# Reading the interface of a minibinder for a MerR family regulator

Target, a MerR family transcriptional regulator from Actinomycetes (possibly one domain of it): MPLARIDALLHAQPAEFAAAVTGIDAALQRKIDQLTEYRRRITDLAGGESLVLPPDVVAILNRMRSLGVSERRVRLERDAWILMQALDPHVMPQRIREKNAGLDDPETMRLYLACDQSVDWDPHDPRLDRLIDDLDAWEIQHERDNNRAGHLKLVSSRISEASPAWQRIVDALAHRAKQRRPAGHDNAPPP

Starting binder, 64 residues in three helices: SRAERALRALVDLLQFLKEYPDSDPDGDDESFREAFEEHVDAAEENGVSSRYIAELLMSYFFWR

Structure prediction before any mutation:
């Protein structure tokens, strides 16, 4: 069956097409697998957001727009969700819950928007000092794993050409995360 | 296609990042960093901009 007719079949008979697939022999199942893969590849290459991502993720992206997130960041977030779904679909429900919790938190959203706005700032802009302090306080409240400093160093290693301001932020937070990590568990000295 | 190769390179990069070693909490492992750079270079060779990669890493690690 030519690819040009697949779209017409899906458009004309979505519920009946799904029903026919469920109870049918191996040859039809191989066609469904092929159609599913073609749809996914076409959607991924064409950027068809609603065909690839769950409705809950599409809702997250729309909510980010309504909260004032730049279209640049929303498109990048969409791409990150597409990649995460491809790599590890089992974590999607947990990641959706975590993202919604962040969108529900005014301090998280204030910091997210400020960080997004800072992308083109001068790396010596004095507003970065307060932003770094606020992000560090946020880091403490969000219980990070042992690898946070290492993860942030990888981000920093690729960010300098794109945003010297973000490099300054990420370097500072990586340093502070490393300083907080216990060096042998029980040896934080008192005052 | 170039778009398909770029997507594959990004998937490979993120799959590689899932294997970040627990033994390197401070990011000092030179072998891991060299392999990371190879994955980033592959994405850039297929047309992914450096800004896009940096922002993807921010979404993946910083904001998770």

The site is mostly helical. It includes target residues R72 to D88, a patch around Y112 and C115, and a stretch from N147 to V170 that mixes hydrophobic and charged side chains.

All structures and binding outcomes here come from computation, and none has been measured. Every mutation is in the binder. Each mutant is made from the working design, the best so far, and replaces it only if superior by the score.

## Helix 3 and helix 1

Q: What does Y52A/A54I do in helix 3?

A: Predicted affinity falls. Y52 packs on target L76 and D79 and hydrogen-bonds to D79, all of which alanine gives up. I54 extends the contact with target I159 to R158, A162 and W166. Losing the tyrosine is a plausible cause, but the two mutations are not tested separately.

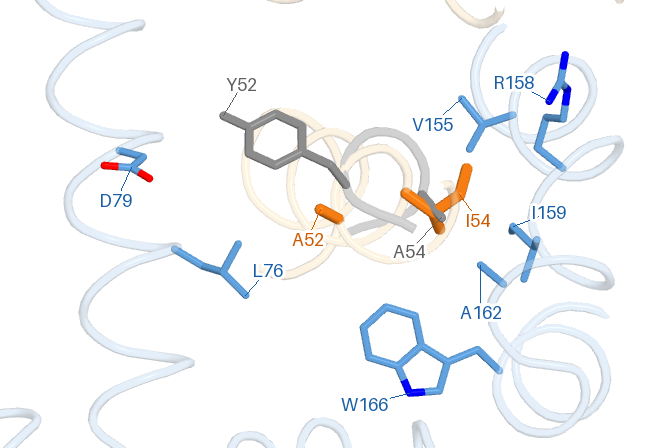
Y52A/A54I near target L76, D79, I159 and W166, with old side chains gray, new ones orange and target residues blue. Dashes in these pictures mark polar contacts in a single prediction; the discussion ignores those that don't recur across predictions.

Q: How does the charge reversal E55K fare?

A: It is inferior by the score. E55 forms salt bridges with target R72 and R73 and packs on L76 and W166. Lysine keeps only the L76 contact, and the pose shifts. A positive charge probably sits poorly beside two arginines.

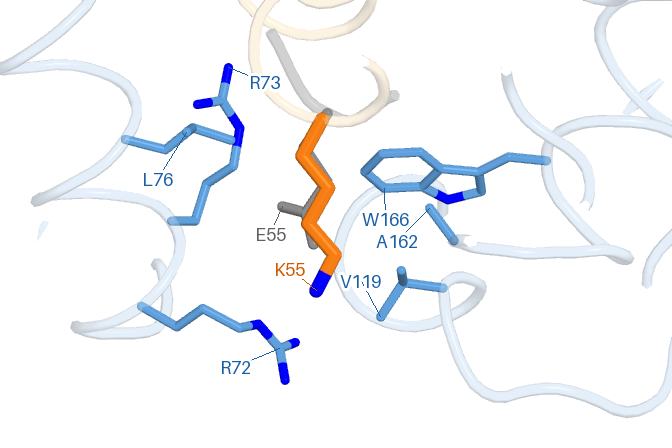
E55K with target R72, R73, L76 and W166.

Q: What follows from L7F in helix 1?

A: Predicted affinity rises, and this mutant becomes the working design. L7 only grazes target L83, whereas phenylalanine rests against I82, L83 and A86. The larger ring likely covers hydrophobic surface beyond leucine's reach. Contacts also rearrange elsewhere, with helix 2 gaining some and binder Y20, L57 and M58 losing some.

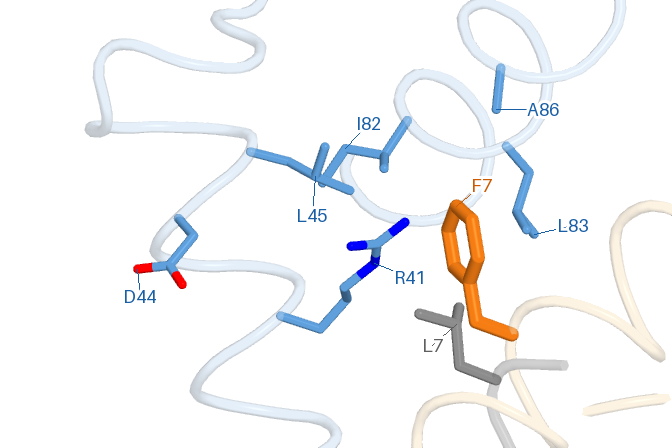
L7F beside target I82, L83 and A86.

Q: How does L56F/F61M in helix 3 compare?

A: It is superior by the score, and both mutations join L7F in the working design. F56 keeps leucine's contact with target L83 but loses A80. M61 retains the packing on target H151 and V155 and adds L152; its backbone still bonds to R148, though no longer to R144. The backbones of binder L17 and Y20 gain hydrogen bonds to target H151 and N147. Flexible methionine may fit better than a ring, but neither mutation can be credited alone.

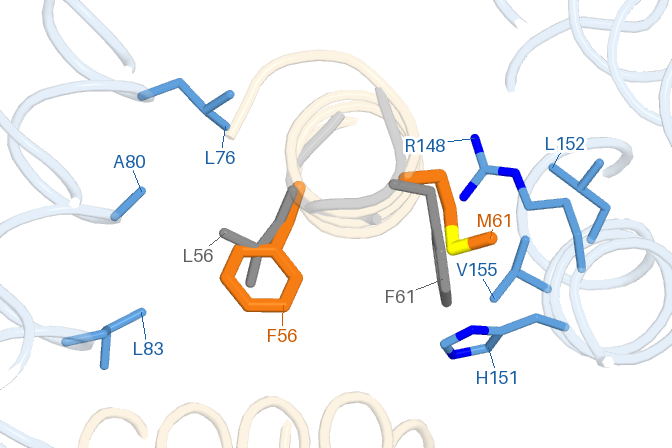
L56F/F61M among target A80, L83, H151, L152 and V155.

Q: What happens when R51M removes a charge from helix 3?

A: Predicted affinity is about level, so R51 stays. Arginine makes a salt bridge with target D120 and a hydrogen bond to the A162 backbone. Methionine instead packs against target R72, V119, A162 and W166, while helix 1 loses some packing. The gains and losses appear to cancel.

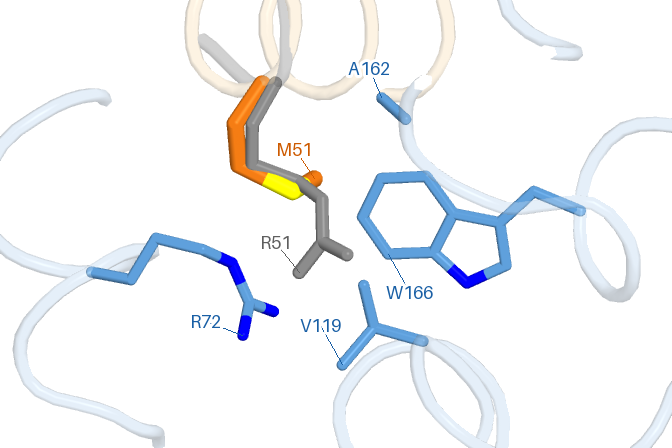
R51M near target R72, V119, A162 and W166, with the old binder laid onto the new pose.

## Helix 3 and the loop after helix 1

Q: What is the effect of M58Y/M61A?

A: Predicted affinity falls. Y58 keeps methionine's contacts with target I159, W166 and V170 and adds C115. A61 preserves the backbone bond to target R148 but cannot reach H151, L152 or V155. That lost packing could matter, although this pair cannot show which mutation is responsible.

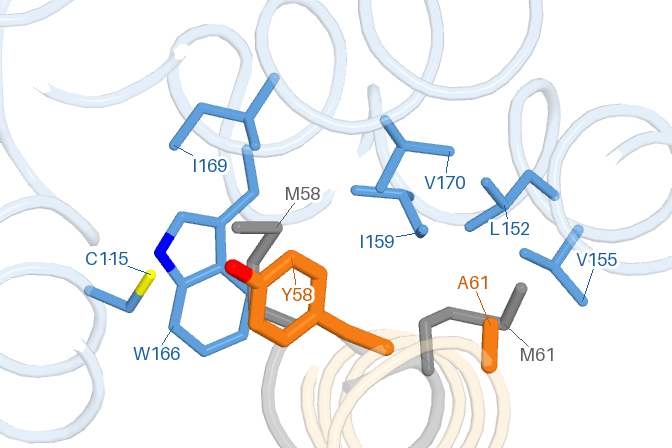
M58Y/M61A among target C115, L152, V155, I159, W166 and V170.

Q: And if M58Y is paired with a loop mutation, as G27P/M58Y?

A: The mutant is far inferior by the score. P27 packs on target K153, which glycine only brushes, and Y58 trades target I159 for C115. Binder Y20 loses its hold on target N147 and G150. Proline may distort the loop, but the tyrosine could contribute too.

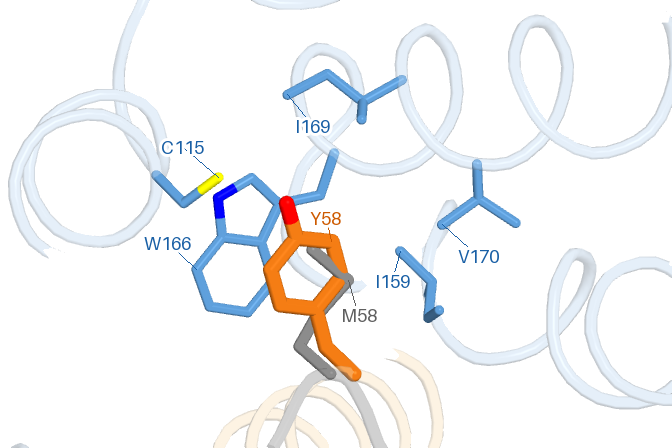
M58Y with target C115, I159, W166 and V170.

Q: What does M58Y do by itself?

A: Predicted affinity falls again. Tyrosine touches target I159, W166 and V170, as methionine does, plus C115, so the contacts do not explain the decline. Perhaps a rigid ring with a polar hydroxyl suits this hydrophobic pocket less well than a flexible chain.

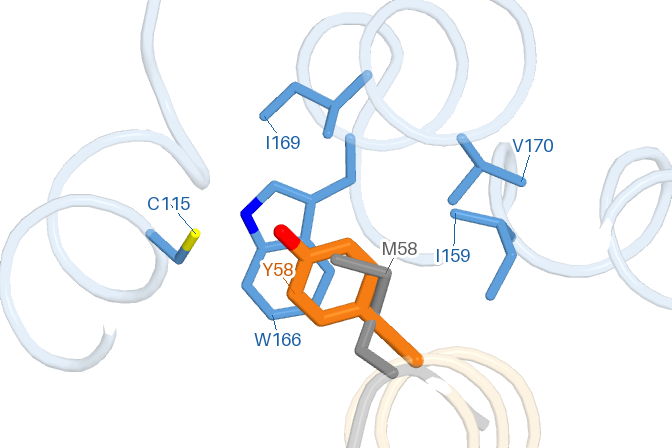
M58Y alone, near target C115, I159, W166 and V170.

Q: How does A54G/R64P, in helix 3 and at the C terminus, turn out?

A: It is comparable by the score and is not kept. Glycine reduces the packing on target I159 to a faint touch. P64 removes a positive charge from near target R95 and R144 and makes a backbone hydrogen bond to K99. Both mutations may be harmless, or relieved repulsion may offset lost packing.

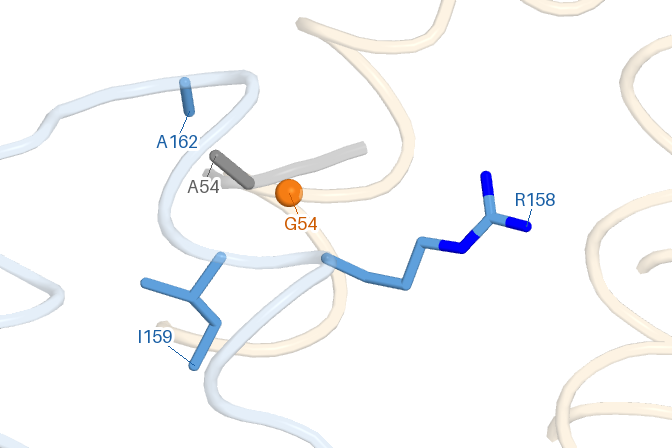
A54G beside target R158, I159 and A162.

Q: What about G27P alone?

A: Predicted affinity falls. Glycine lies lightly against target G150 and K153, and proline only skims K153. The pose shifts, and the backbone bonds from binder L17 and Y20 to target H151 and N147 disappear. Glycine probably permits a loop shape that proline's constrained backbone cannot adopt.

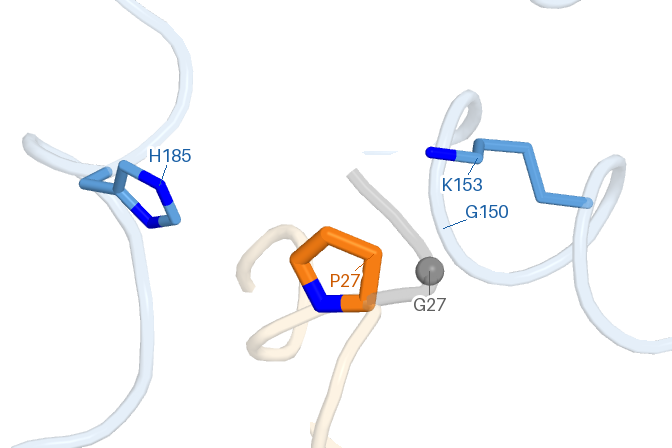
G27P near target G150 and K153.

Q: Where does F7L/A54Q, in helices 1 and 3, leave the design?

A: It is far inferior by the score. L7 keeps target L83 but gives up I82 and A86. Q54 retains target I159, adds A162 and W166, and hydrogen-bonds to the A162 backbone. The earlier gain from L7F suggests that undoing it explains part of the drop; glutamine's share is unknown.

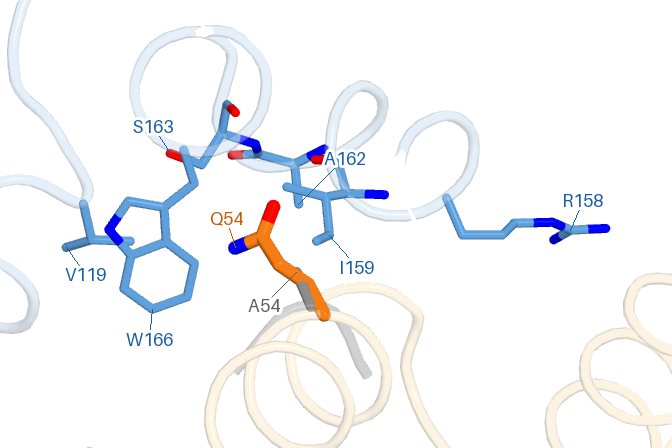
A54Q with target I159, A162 and W166.

Q: What comes of G27P/S59T, in the loop and helix 3?

A: Predicted affinity falls steeply. T59 hydrogen-bonds to target R73, which serine hardly reaches in the working design. P27 has no stable contact, and binder Y20 and P21 let go of target N147. The drop exceeds that of G27P alone, so threonine may add a cost in this combination despite its new bond.

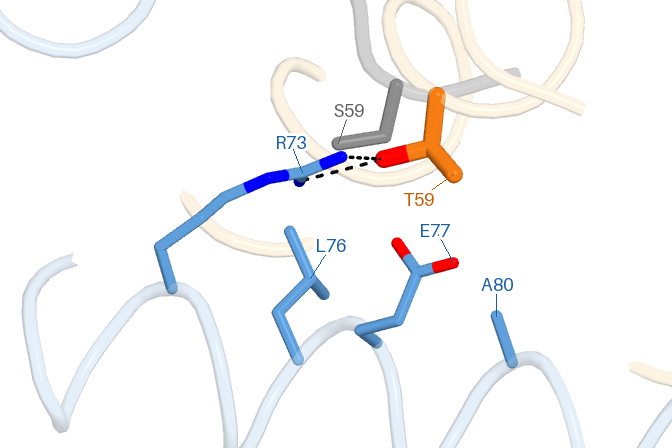
S59T near target R73, L76 and A80.

Q: How does lengthening a loop side chain with D28E fare?

A: Predicted affinity is essentially unchanged, and D28 stays. Aspartate forms a salt bridge with target K153, while glutamate makes only glancing contact with K153 and K178. This particular bridge seems to contribute little.

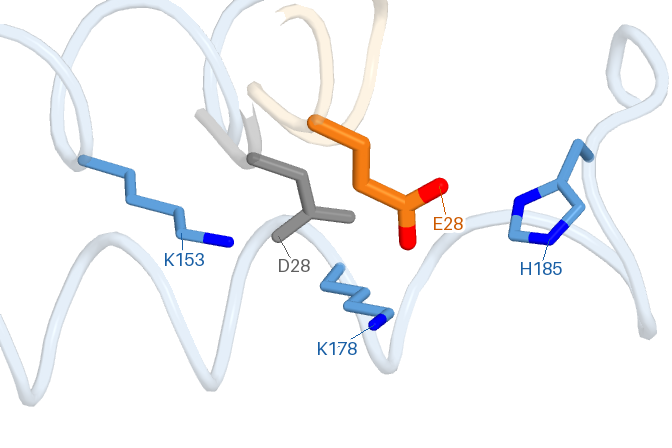
D28E with target K153 and K178.

## Helix 2 and helix 1

Q: What does V40Q do in helix 2?

A: It is far inferior by the score. Glutamine still packs on target R158, as valine does, and adds a hydrogen bond to S156. However, binder Y20 and P21 lose their bonds to target N147. The local contacts do not account for so large a drop; a longer, polar side chain may disturb how the helix sits.

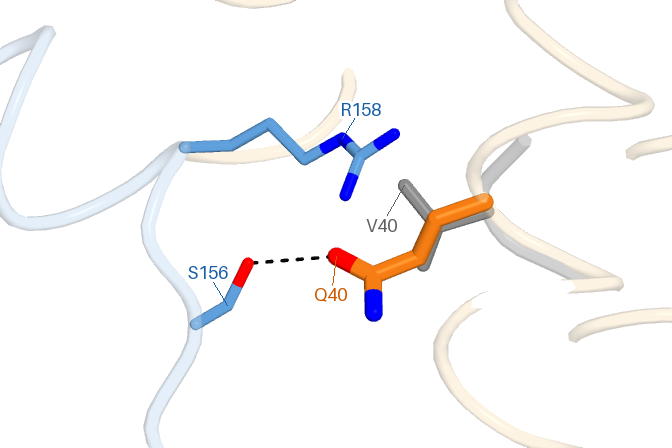
V40Q beside target S156 and R158.

Q: And F36Q, one turn away?

A: Predicted affinity falls sharply. F36 lies against target L154, V155 and R158. Glutamine keeps the first two and hydrogen-bonds to the L154 backbone, but loses R158, and the bonds from binder Y20 and P21 to target N147 go again. An amide is probably a poor substitute for a broad ring on this largely nonpolar surface.

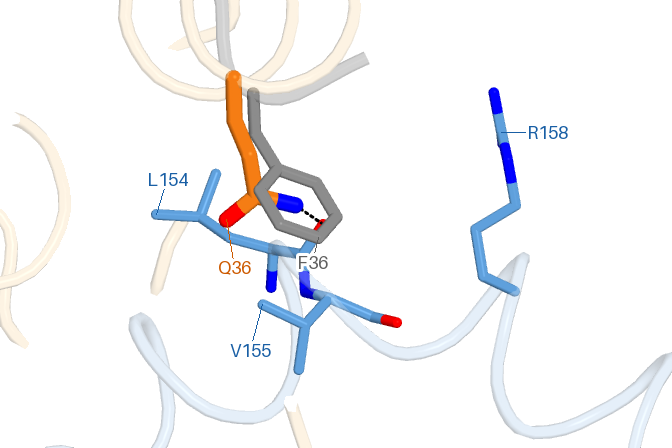
F36Q against target L154, V155 and R158.

Q: What happens when R33L/E44A removes two charges from helix 2?

A: The mutant is about equal by the score and is not adopted. L33 keeps arginine's packing on target L154 but loses its hydrogen bond to the K153 backbone. A44 gives up both a salt bridge with target R158 and an unfavorable approach to E161. These effects may be small or may offset one another.

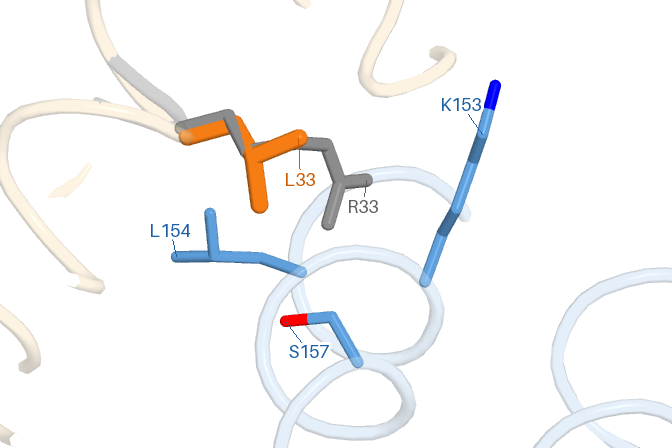
R33L near target K153, L154 and S157.

Q: How does V11I in helix 1 compare?

A: Predicted affinity holds roughly steady, so V11 remains. Valine packs on target L87, and isoleucine on L83 instead. One hydrophobic contact apparently serves as well as the other.

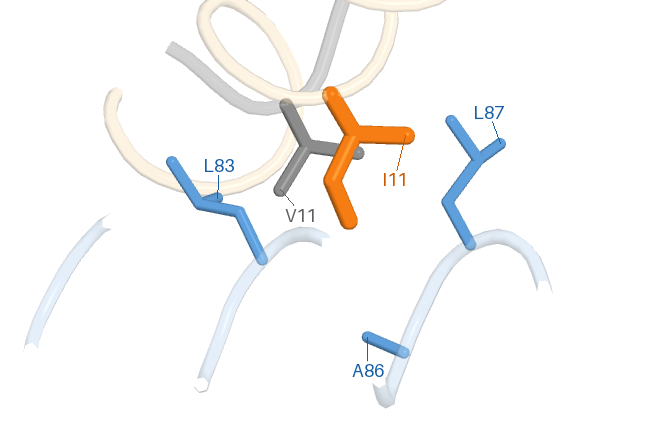
V11I with target L83, A86 and L87.

## The whole interface

The best design is L7F/L56F/F61M. It is far superior to the starting binder by the score, and its interface is predicted with confidence.

Its sequence: SRAERAFRALVDLLQFLKEYPDSDPDGDDESFREAFEEHVDAAEENGVSSRYIAEFLMSYMFWR

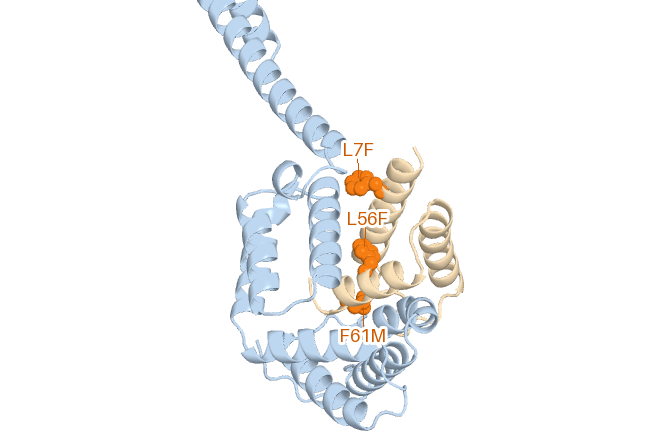
The final complex, with the target pale blue, the binder pale orange and side chains that differ from the start as orange spheres.

The predictions favor well-fitted hydrophobic side chains at a few binder positions. Phenylalanine at 7 covers target I82, L83 and A86. F36 and V40 pack along target L154, V155 and R158, and glutamine at either is heavily penalized. Methionine is preferred to tyrosine at 58, against target I159, W166 and V170. F56 and M61 are favored as a pair, and Y52 is worth keeping, though it was only removed alongside another mutation. Binder F62 and W63 also pack broadly but were never varied.

Among charges, the models prefer glutamate to lysine at binder position 55, beside target R72 and R73. They tolerate D28E, R51M and R33L/E44A, so a salt bridge is not automatically important. In the loop they favor glycine over proline at 27, and many inferior mutants lose the backbone bonds from binder Y20 or P21 to target N147.

The predictions thus argue against a positive charge at binder position 55, proline at 27, and trading hydrophobic packing on helix 2 for a hydrogen bond. An added contact seems to help only when the surrounding fit survives.